Tuning a minibinder against a Blautia GGDEF domain-containing protein

How do you grip a surface where long, flexible, positively charged side chains sit among a few hydrophobic ones? That was the problem posed by this mostly helical site on a GGDEF domain-containing protein from Blautia. Arginine and lysine offer both charged tips and greasy stems, but covering them means displacing the water that keeps them comfortable.

Target sequence: MSPDSLKAKERKARLQYMSYRDMLTTLYNRNRYIQVLEGMQAKTVIKTGVAYIDINGLKRVNDLYGHEAGDRLIINTARSMLAILPENAYRVGGDEFVLICFDMDEKIFRSKVRDICDSIAAKRISVSVGAVWEESSSELETMLRRADDLMYEEKKKYYEEHGVV

Starting binder, 82 residues: NIEIIILEIIIQILLDIVEALMEAIAELIEKGKPGDKKAEKKVKKLKKLLYFTFDIISDLEDEKEEKQEEEALKNGGFYRRR

Predicted structure:
């Protein structure tokens, strides 16, 4: 391979990385998340766990302490995910994250989610979490919707207990 | 592994400081009058200290992670029980 052809391959790989990674957190971004969902349409997933995670009170942190403080919450939440599941985490919104774990035993998946949540809590960051695991599923999107619903129910309890945060 | 324990203790103390800084900032903002230059300057100073404290915590968390990785390699990657 010529030196010029090698440089072109390296530039393409860098551009692809930047197009699929979130610049603040280095997690996979929403575009990559959508690509995974589209690639799994009409495919059965096996031993698959998914989770939705949302940072509680991020707007209040930004309003009171500035966007730098809010960004640090986002970065540190993502660090907990990268440390435990480095290739399975996506930032899909400002304060929303998704885990997708294919071909993983339920006990292991649940343990990883718990470890991530414990790591986040140790940093004094409050999150709402919904997690779903199935031995076999014909639609990954349905699993993700159920995880989102579970996360939303936890978020409702948070705001009922803490008011508008 | 006493080094990891000491780092966790220091990080938790710094997180207590973060919470105290946040409470002080919130109180000044919620009770401050518009145009109160003295309160605004104090909030700005407290925010700088808050961000500095976040930076220290981040550095200590990096050091803790490095030592946890070293401990795992030293033990041959033995599984740890809860």
């Amino acid at each position: 391979m010529s030196p010029d052809s090698l440089k072109a391959k390296e530039r393409k790989a860098r551009l692809q990385y930047m197009s699929y990674r979130d610049m603040l957190t280095t997690l996979y971004n929403r575009n990559r998340y959508i690509q995974v969902l589209e690639g799994m349409q009409a495919k059965t997933v096996i031993k698959t766990g998914v989770a939705y995670i949302d940072i509680n009170g991020l707007k209040r942190v930004n309003d009171l302490y500035g966007h730098e403080a809010g960004d640090r919450l986002i970065i540190n939440t993502a660090r907990s995910m990268l440390a435990i599941l480095p290739e399975n985490a996506y930032r899909v919104g400002g304060d929303e994250f998704v885990l997708i774990c294919f071909d993983m035993d339920e006990k292991i998946f649940r343990s990883k989610v718990r470890d991530i949540c414990d790591s986040i809590a140790a940093k004094r960051i409050s999150v709402s979490v919904g997690a779903v695991w199935e031995e076999s599923s014909s639609e990954l999107e349905t699993m993700l919707r159920r995880a989102d619903d579970l996360m939303y129910e936890e978020k409702k309890k948070y705001y009922e207990e803490h008011g508008v945060v | 592994n006493i080094e990891i324990i000491i780092l966790e203790i220091i990080i938790q103390i710094l997180l207590d400081i973060v919470e105290a800084l946040m409470e002080a900032i919130a109180e000044l903002i919620e009770k401050g009058k518009p145009g109160d230059k003295k309160a605004e300057k104090k909030v700005k100073k407290l925010k700088k200290l808050l961000y500095f404290t976040f930076d220290i915590i981040s550095d200590l968390e990096d050091e803790k992670e490095e030592k946890q990785e070293e401990e795992a390699l030293k033990n041959g990657g033995f599984y740890r029980r809860r």

All structures and mutation effects here came from computational prediction, and none was measured.

The starting binder met the target with two helices. On helix 1, Q12, L15, D16 and E19 gathered around target A122, K123 and R124, while M22, I25 and I29 covered target L64 and Y65. On helix 2, K47, L50, Y51 and F54 lay across target Y65, E68, A69 and R72, and D55, D62 and E65 formed salt bridges with target R72 or R79. Each variant was made from, and compared with, the current lead, initially this starting design.

1. With L50K and F54W, both in helix 2, predicted binding deteriorated sharply. L50 had rested against target Y65, and F54 against target A69 and R72. The variant could not be placed reliably, so there were no new contacts to read. Burying a lysine or crowding in a larger ring could each be costly, but their effects could not be separated.

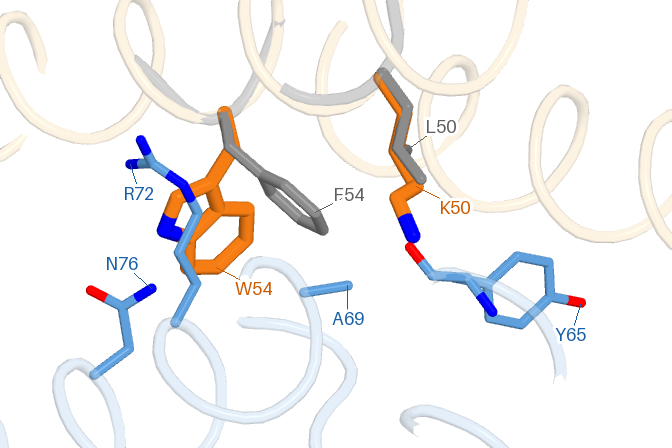
F54W and L50K laid onto the earlier pose near target Y65, A69, R72 and N76, with old side chains in gray, new ones in orange and target residues in blue. These views use one predicted model apiece and draw its polar contacts as dashes; some don't hold up in repeat predictions, and the text doesn't count them.

2. For I29Y in helix 1 and E65F in helix 2, the predicted binding outlook was strongly negative. Y29 kept the isoleucine's contact with target L64 and added a hydrogen bond to its backbone. Binder F65, however, gave up the salt bridge to target R79 and found no lasting partner. That loss may have outweighed the gain, although the tyrosine could also have been at fault.

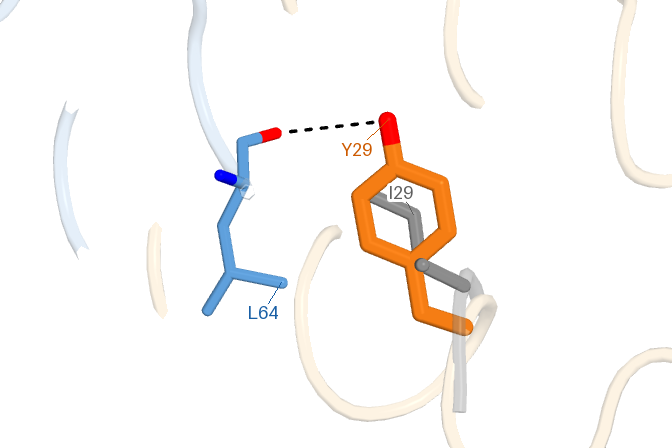
I29Y beside target L64.

3. With I29M in helix 1 and K47M in helix 2, the complex was expected to be far less stable. I29 had leaned on target L64 and K47 on target Y65, and no dependable binding arrangement emerged once they were replaced. Methionine keeps a nonpolar surface but lacks isoleucine's branching and lysine's charge, either of which might have mattered.

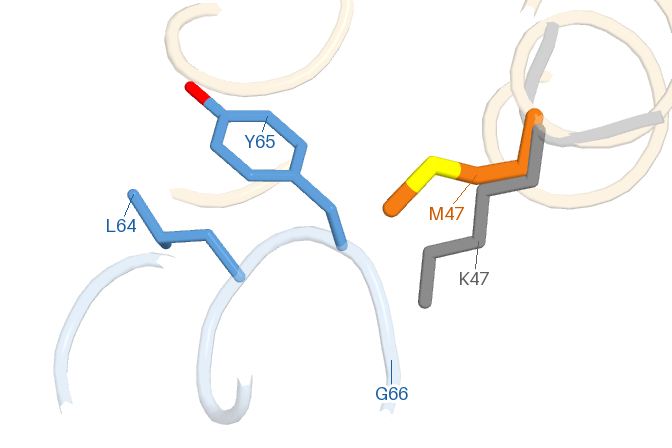
K47M overlaid on the earlier pose, with target L64, Y65 and G66.

4. A26Y in helix 1 and F54Q in helix 2 made the binder far inferior to the current lead in predicted binding. A26 had only grazed target R60, L64 and Y65, whereas F54 had covered target A69 and R72. The new placement was too uncertain to interpret. The tyrosine may have lacked room, or glutamine may have been a poor substitute for a hydrophobic ring.

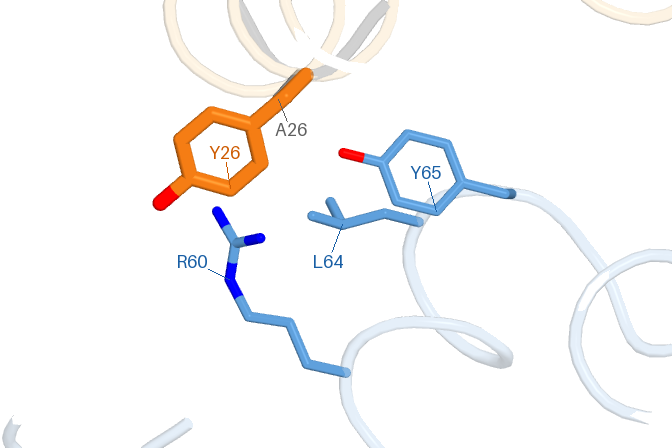
A26Y overlaid on the earlier pose, with target R60, L64 and Y65.

5. The variant with Y51I in helix 2 and R81P in the tail was predicted to bind more strongly than the current lead. I51 lost the tyrosine's hydrogen bond to the backbone of target Y65, but stayed against target E68 and A69 and also reached R72. P81 touched target A83, where the arginine had made no steady contact, and binder F54 gained contact with target L73. Helix 2 may have seated more snugly, though neither mutation could take sole credit. Both were carried forward.

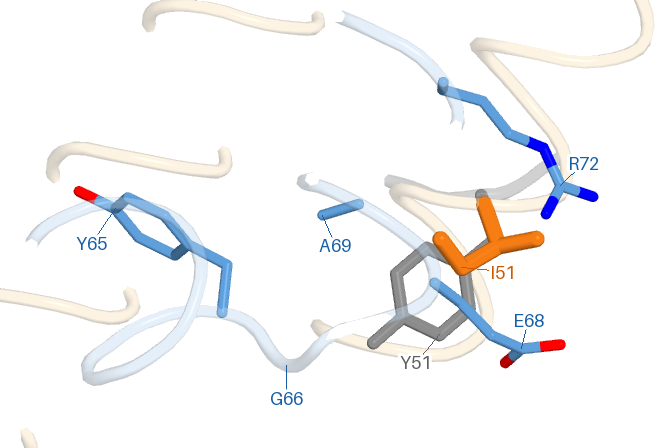
Y51I with target Y65, G66, E68, A69 and R72.

6. After R80F in the tail, modelled binding remained comparable. R80 had sat near the similarly charged target K112, while F80 made no persistent contact. Any relief of repulsion brought no net benefit, and binder P81 also left target A83. The mutation was not kept.

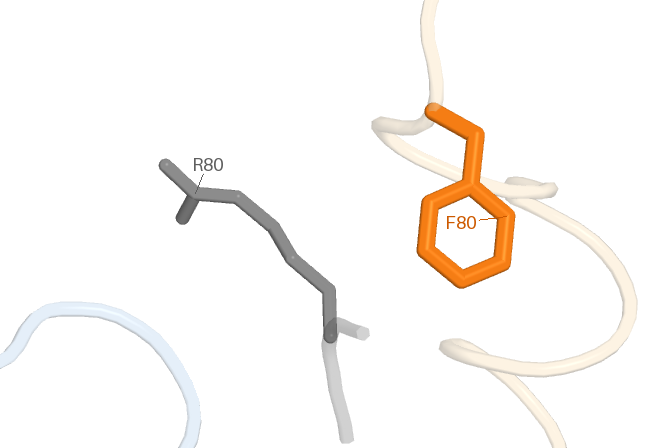
R80F with the old binder laid onto the new pose and no target residue close enough to draw.

7. The computed binding outlook for L15V in helix 1 with P81Q in the tail was very poor. L15 had lain against target K123 and R124, and P81 against target A83. No trustworthy pose was obtained afterwards. Valine is shorter than leucine and less suited to a helix, a plausible explanation that the accompanying tail change left unconfirmed.

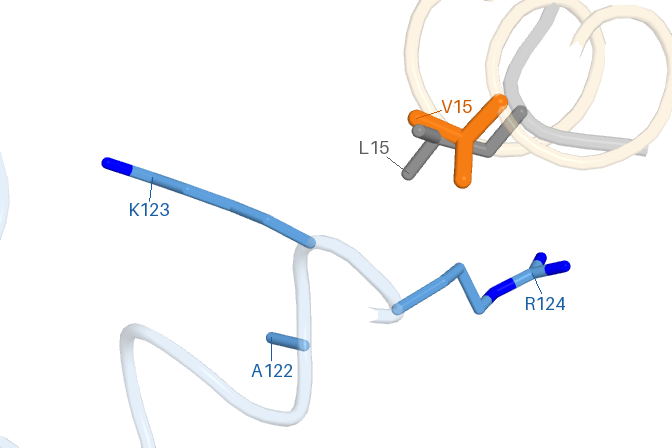
L15V overlaid on the earlier pose, with target A122, K123 and R124.

8. With L15Y alone, the complex was expected to be more stable. The tyrosine stayed against target K123 and, while losing the leucine's contact with R124, hydrogen bonded to target N76. A ring with a polar tip seemed to suit a spot between a lysine stem and an amide. Elsewhere, binder K47 gained a hydrogen bond to the backbone of target L64, and binder E61 met target R79. Binder Q12 lost its backbone hydrogen bond to target R124, and P81 slipped off target A83. This became the current lead.

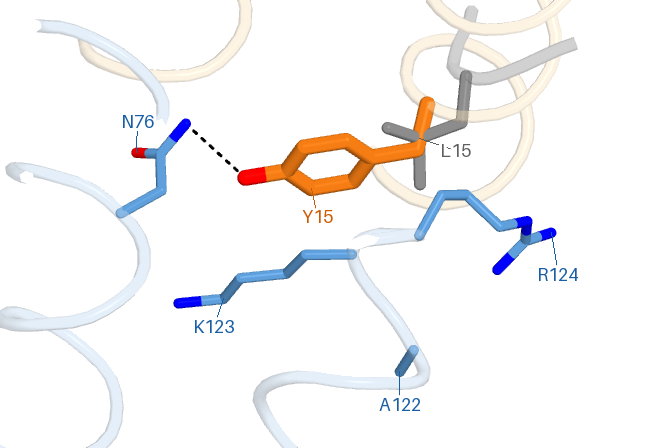
L15Y with target N76, A122, K123 and R124.

9. Y15E and E23N, both in helix 1, left the binder far behind the current lead in predicted affinity. Y15 had engaged target N76 and K123, while E23 had merely brushed target Y65. The variant had no convincing placement. Losing the ring was the likelier cause, despite glutamate's possible attraction to the nearby basic residues, but E23N could not be excluded.

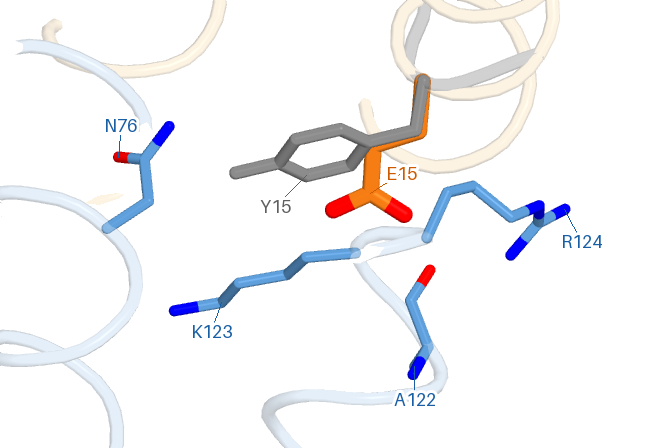
Y15E overlaid on the earlier pose, with target N76, A122, K123 and R124.

10. The variant with Y15F in helix 1 and L50F in helix 2 was computed to bind much less strongly. F15 still touched target N76 and K123 but had no hydroxyl for the hydrogen bond. F50 contacted target A69 instead of Y65, and binder I51 lost its own contact with A69. Both the missing hydroxyl and the rearranged packing could have contributed.

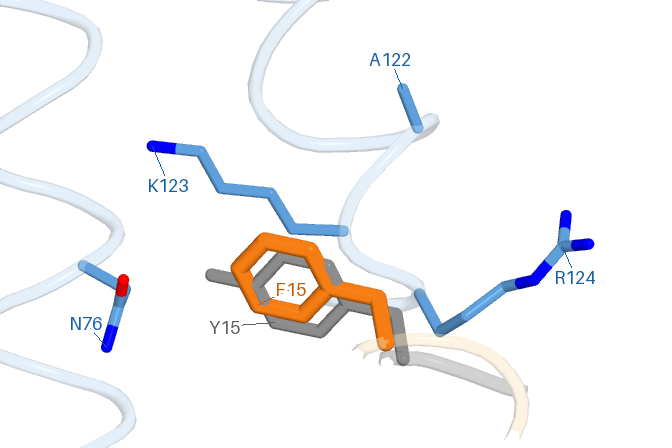
Y15F with target N76, A122, K123 and R124.

11. After E19M in helix 1, predicted binding stayed about the same. The glutamate had both lain along target R124 and formed a salt bridge with it. Methionine retained only the packing, suggesting that charge was dispensable at this position. The current lead kept E19.

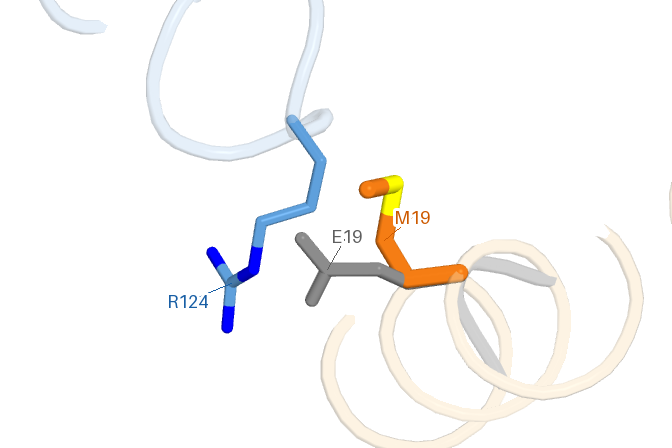
E19M beside target R124.

12. For Q12D in helix 1, the modelled binding outlook was positive. The glutamine had hydrogen bonded to the backbone of target A122. Aspartate instead made a salt bridge and a backbone hydrogen bond with target R124. Binder Y15 now touched that arginine too, while binder E19 lost its salt bridge to it. Position 12 was apparently a better place from which to offer R124 a carboxylate, and Q12D joined the current lead.

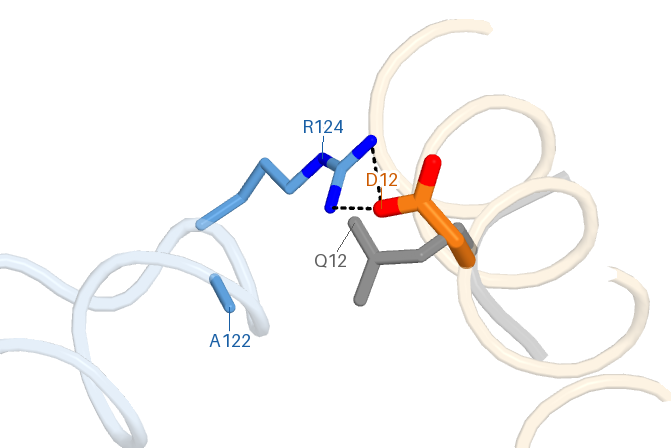
Q12D with target A122 and R124.

13. With E19D in helix 1 and S58A in helix 2, the complex was predicted to be much less stable. D19 traded packing against target R124 for a salt bridge, while position 58 only skimmed target R79 before and after. Binder Y15 lost its hydrogen bond to target N76, and binder E61 came away from R79. The shorter acid may have pulled the interface out of alignment, though S58A could have played a part.

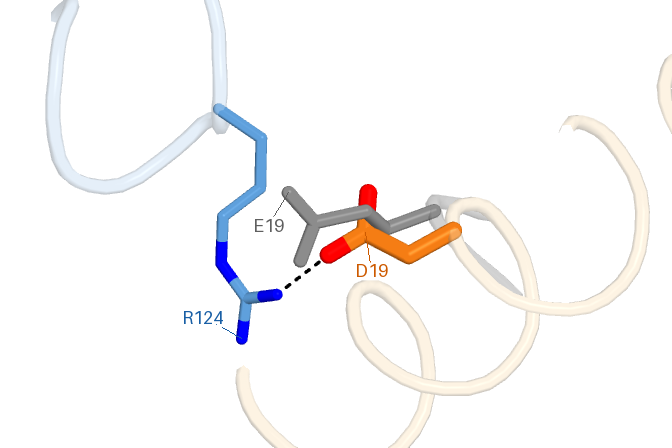
E19D beside target R124.

14. E30K in helix 1 and R82Q at the binder's C-terminus left predicted binding on par with the current lead. Position 30 had no regular target partner with either charge, and Q82 lost only the arginine's glancing contact with target L82 and P86. Neither mutation was retained.

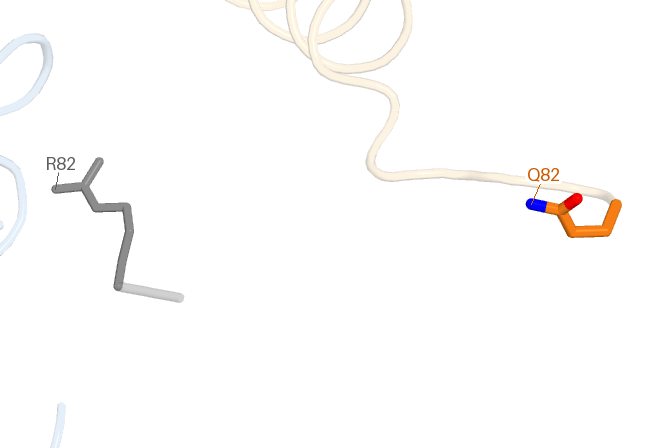
R82Q with the old binder laid onto the new pose and no target residue near enough to show.

15. The I5E variant was expected to bind about as strongly as the current lead. Neither side chain at this early helix 1 position engaged the target consistently, which probably explained why exchanging a hydrophobic residue for an acid mattered so little. I5 stayed.

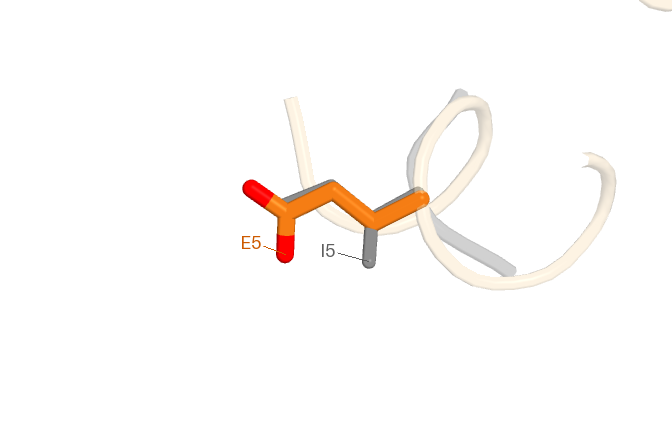
I5E, with no target residue close enough to draw.

16. After F54M in helix 2, computed binding fell steeply. Methionine still contacted target A69 and R72 but no longer reached L73, and binder Y15 lost its hydrogen bond to target N76. As a lone mutation, this showed that position 54 mattered in its own right. The broad, rigid ring probably helped seat both helices in a way that a flexible chain could not.

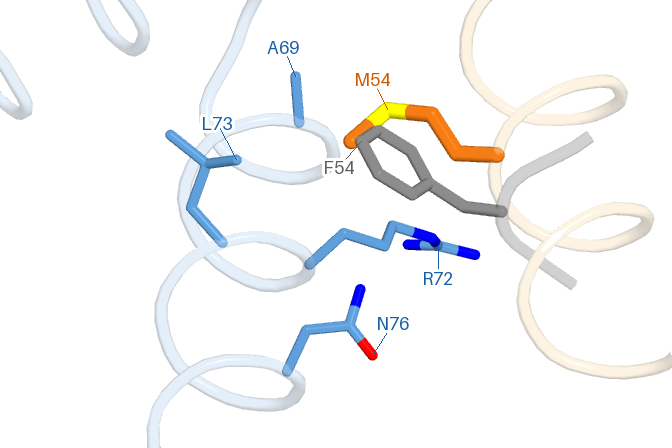
F54M with target A69, R72, L73 and N76.

17. For I5E and E30K together in helix 1, the predicted binding outlook was neutral. Both positions lacked steady target contacts before and after, consistent with their earlier behaviour. The current lead was unchanged.

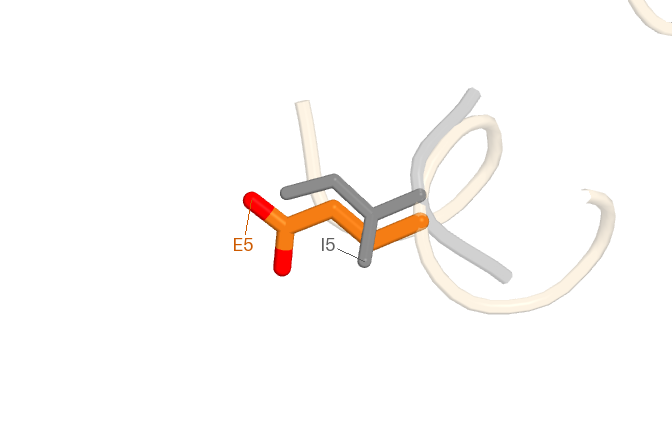
I5E in the double mutant, with no target residue near enough to show.

The best design was variant 12, carrying Q12D, L15Y, Y51I and R81P. Its predicted binding was far better than that of the starting binder, and its interface was modelled with confidence.

Final sequence: NIEIIILEIIIDILYDIVEALMEAIAELIEKGKPGDKKAEKKVKKLKKLLIFTFDIISDLEDEKEEKQEEEALKNGGFYRPR

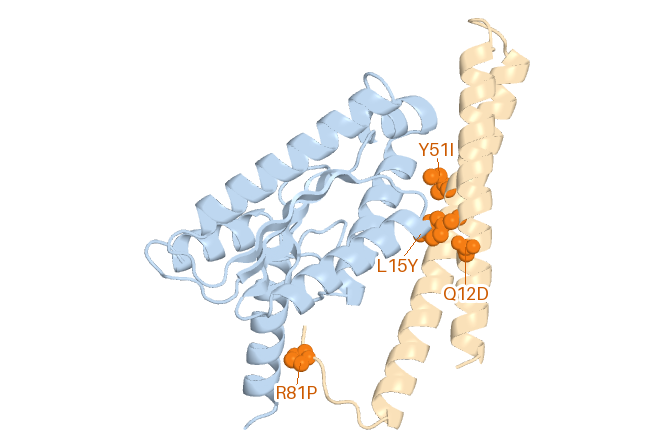
The whole final complex, with the target in pale blue, the binder in pale orange and side chains that differ from the start as orange spheres.

So what does this target want? On binder helix 1, the predictions favored aspartate at 12, alongside D16, facing target R124, and tyrosine at 15 to cover target K123 and R124 while hydrogen bonding to N76. That hydrogen bond disappeared in several of the poorest variants. At binder position 19, a longer side chain lying against target R124 seemed sufficient, charged or not.

On helix 2, they favored phenylalanine at 54 over target A69, R72 and L73, and isoleucine at 51, although the latter was tested only together with R81P. The best design also kept binder M22, I25, I29, K47 and L50 around target L64 and Y65, and acids at binder positions 55, 62 and 65 opposite target R72 and R79.

The predictions argued most directly against methionine at binder position 54. Paired mutations gave less certain warnings against tryptophan or glutamine there, valine or glutamate at 15, charge or extra bulk at 50, a shorter acid at 19 and loss of the acid at 65. The changes tried at binder positions 5, 30, 80 and 82 made little predicted difference.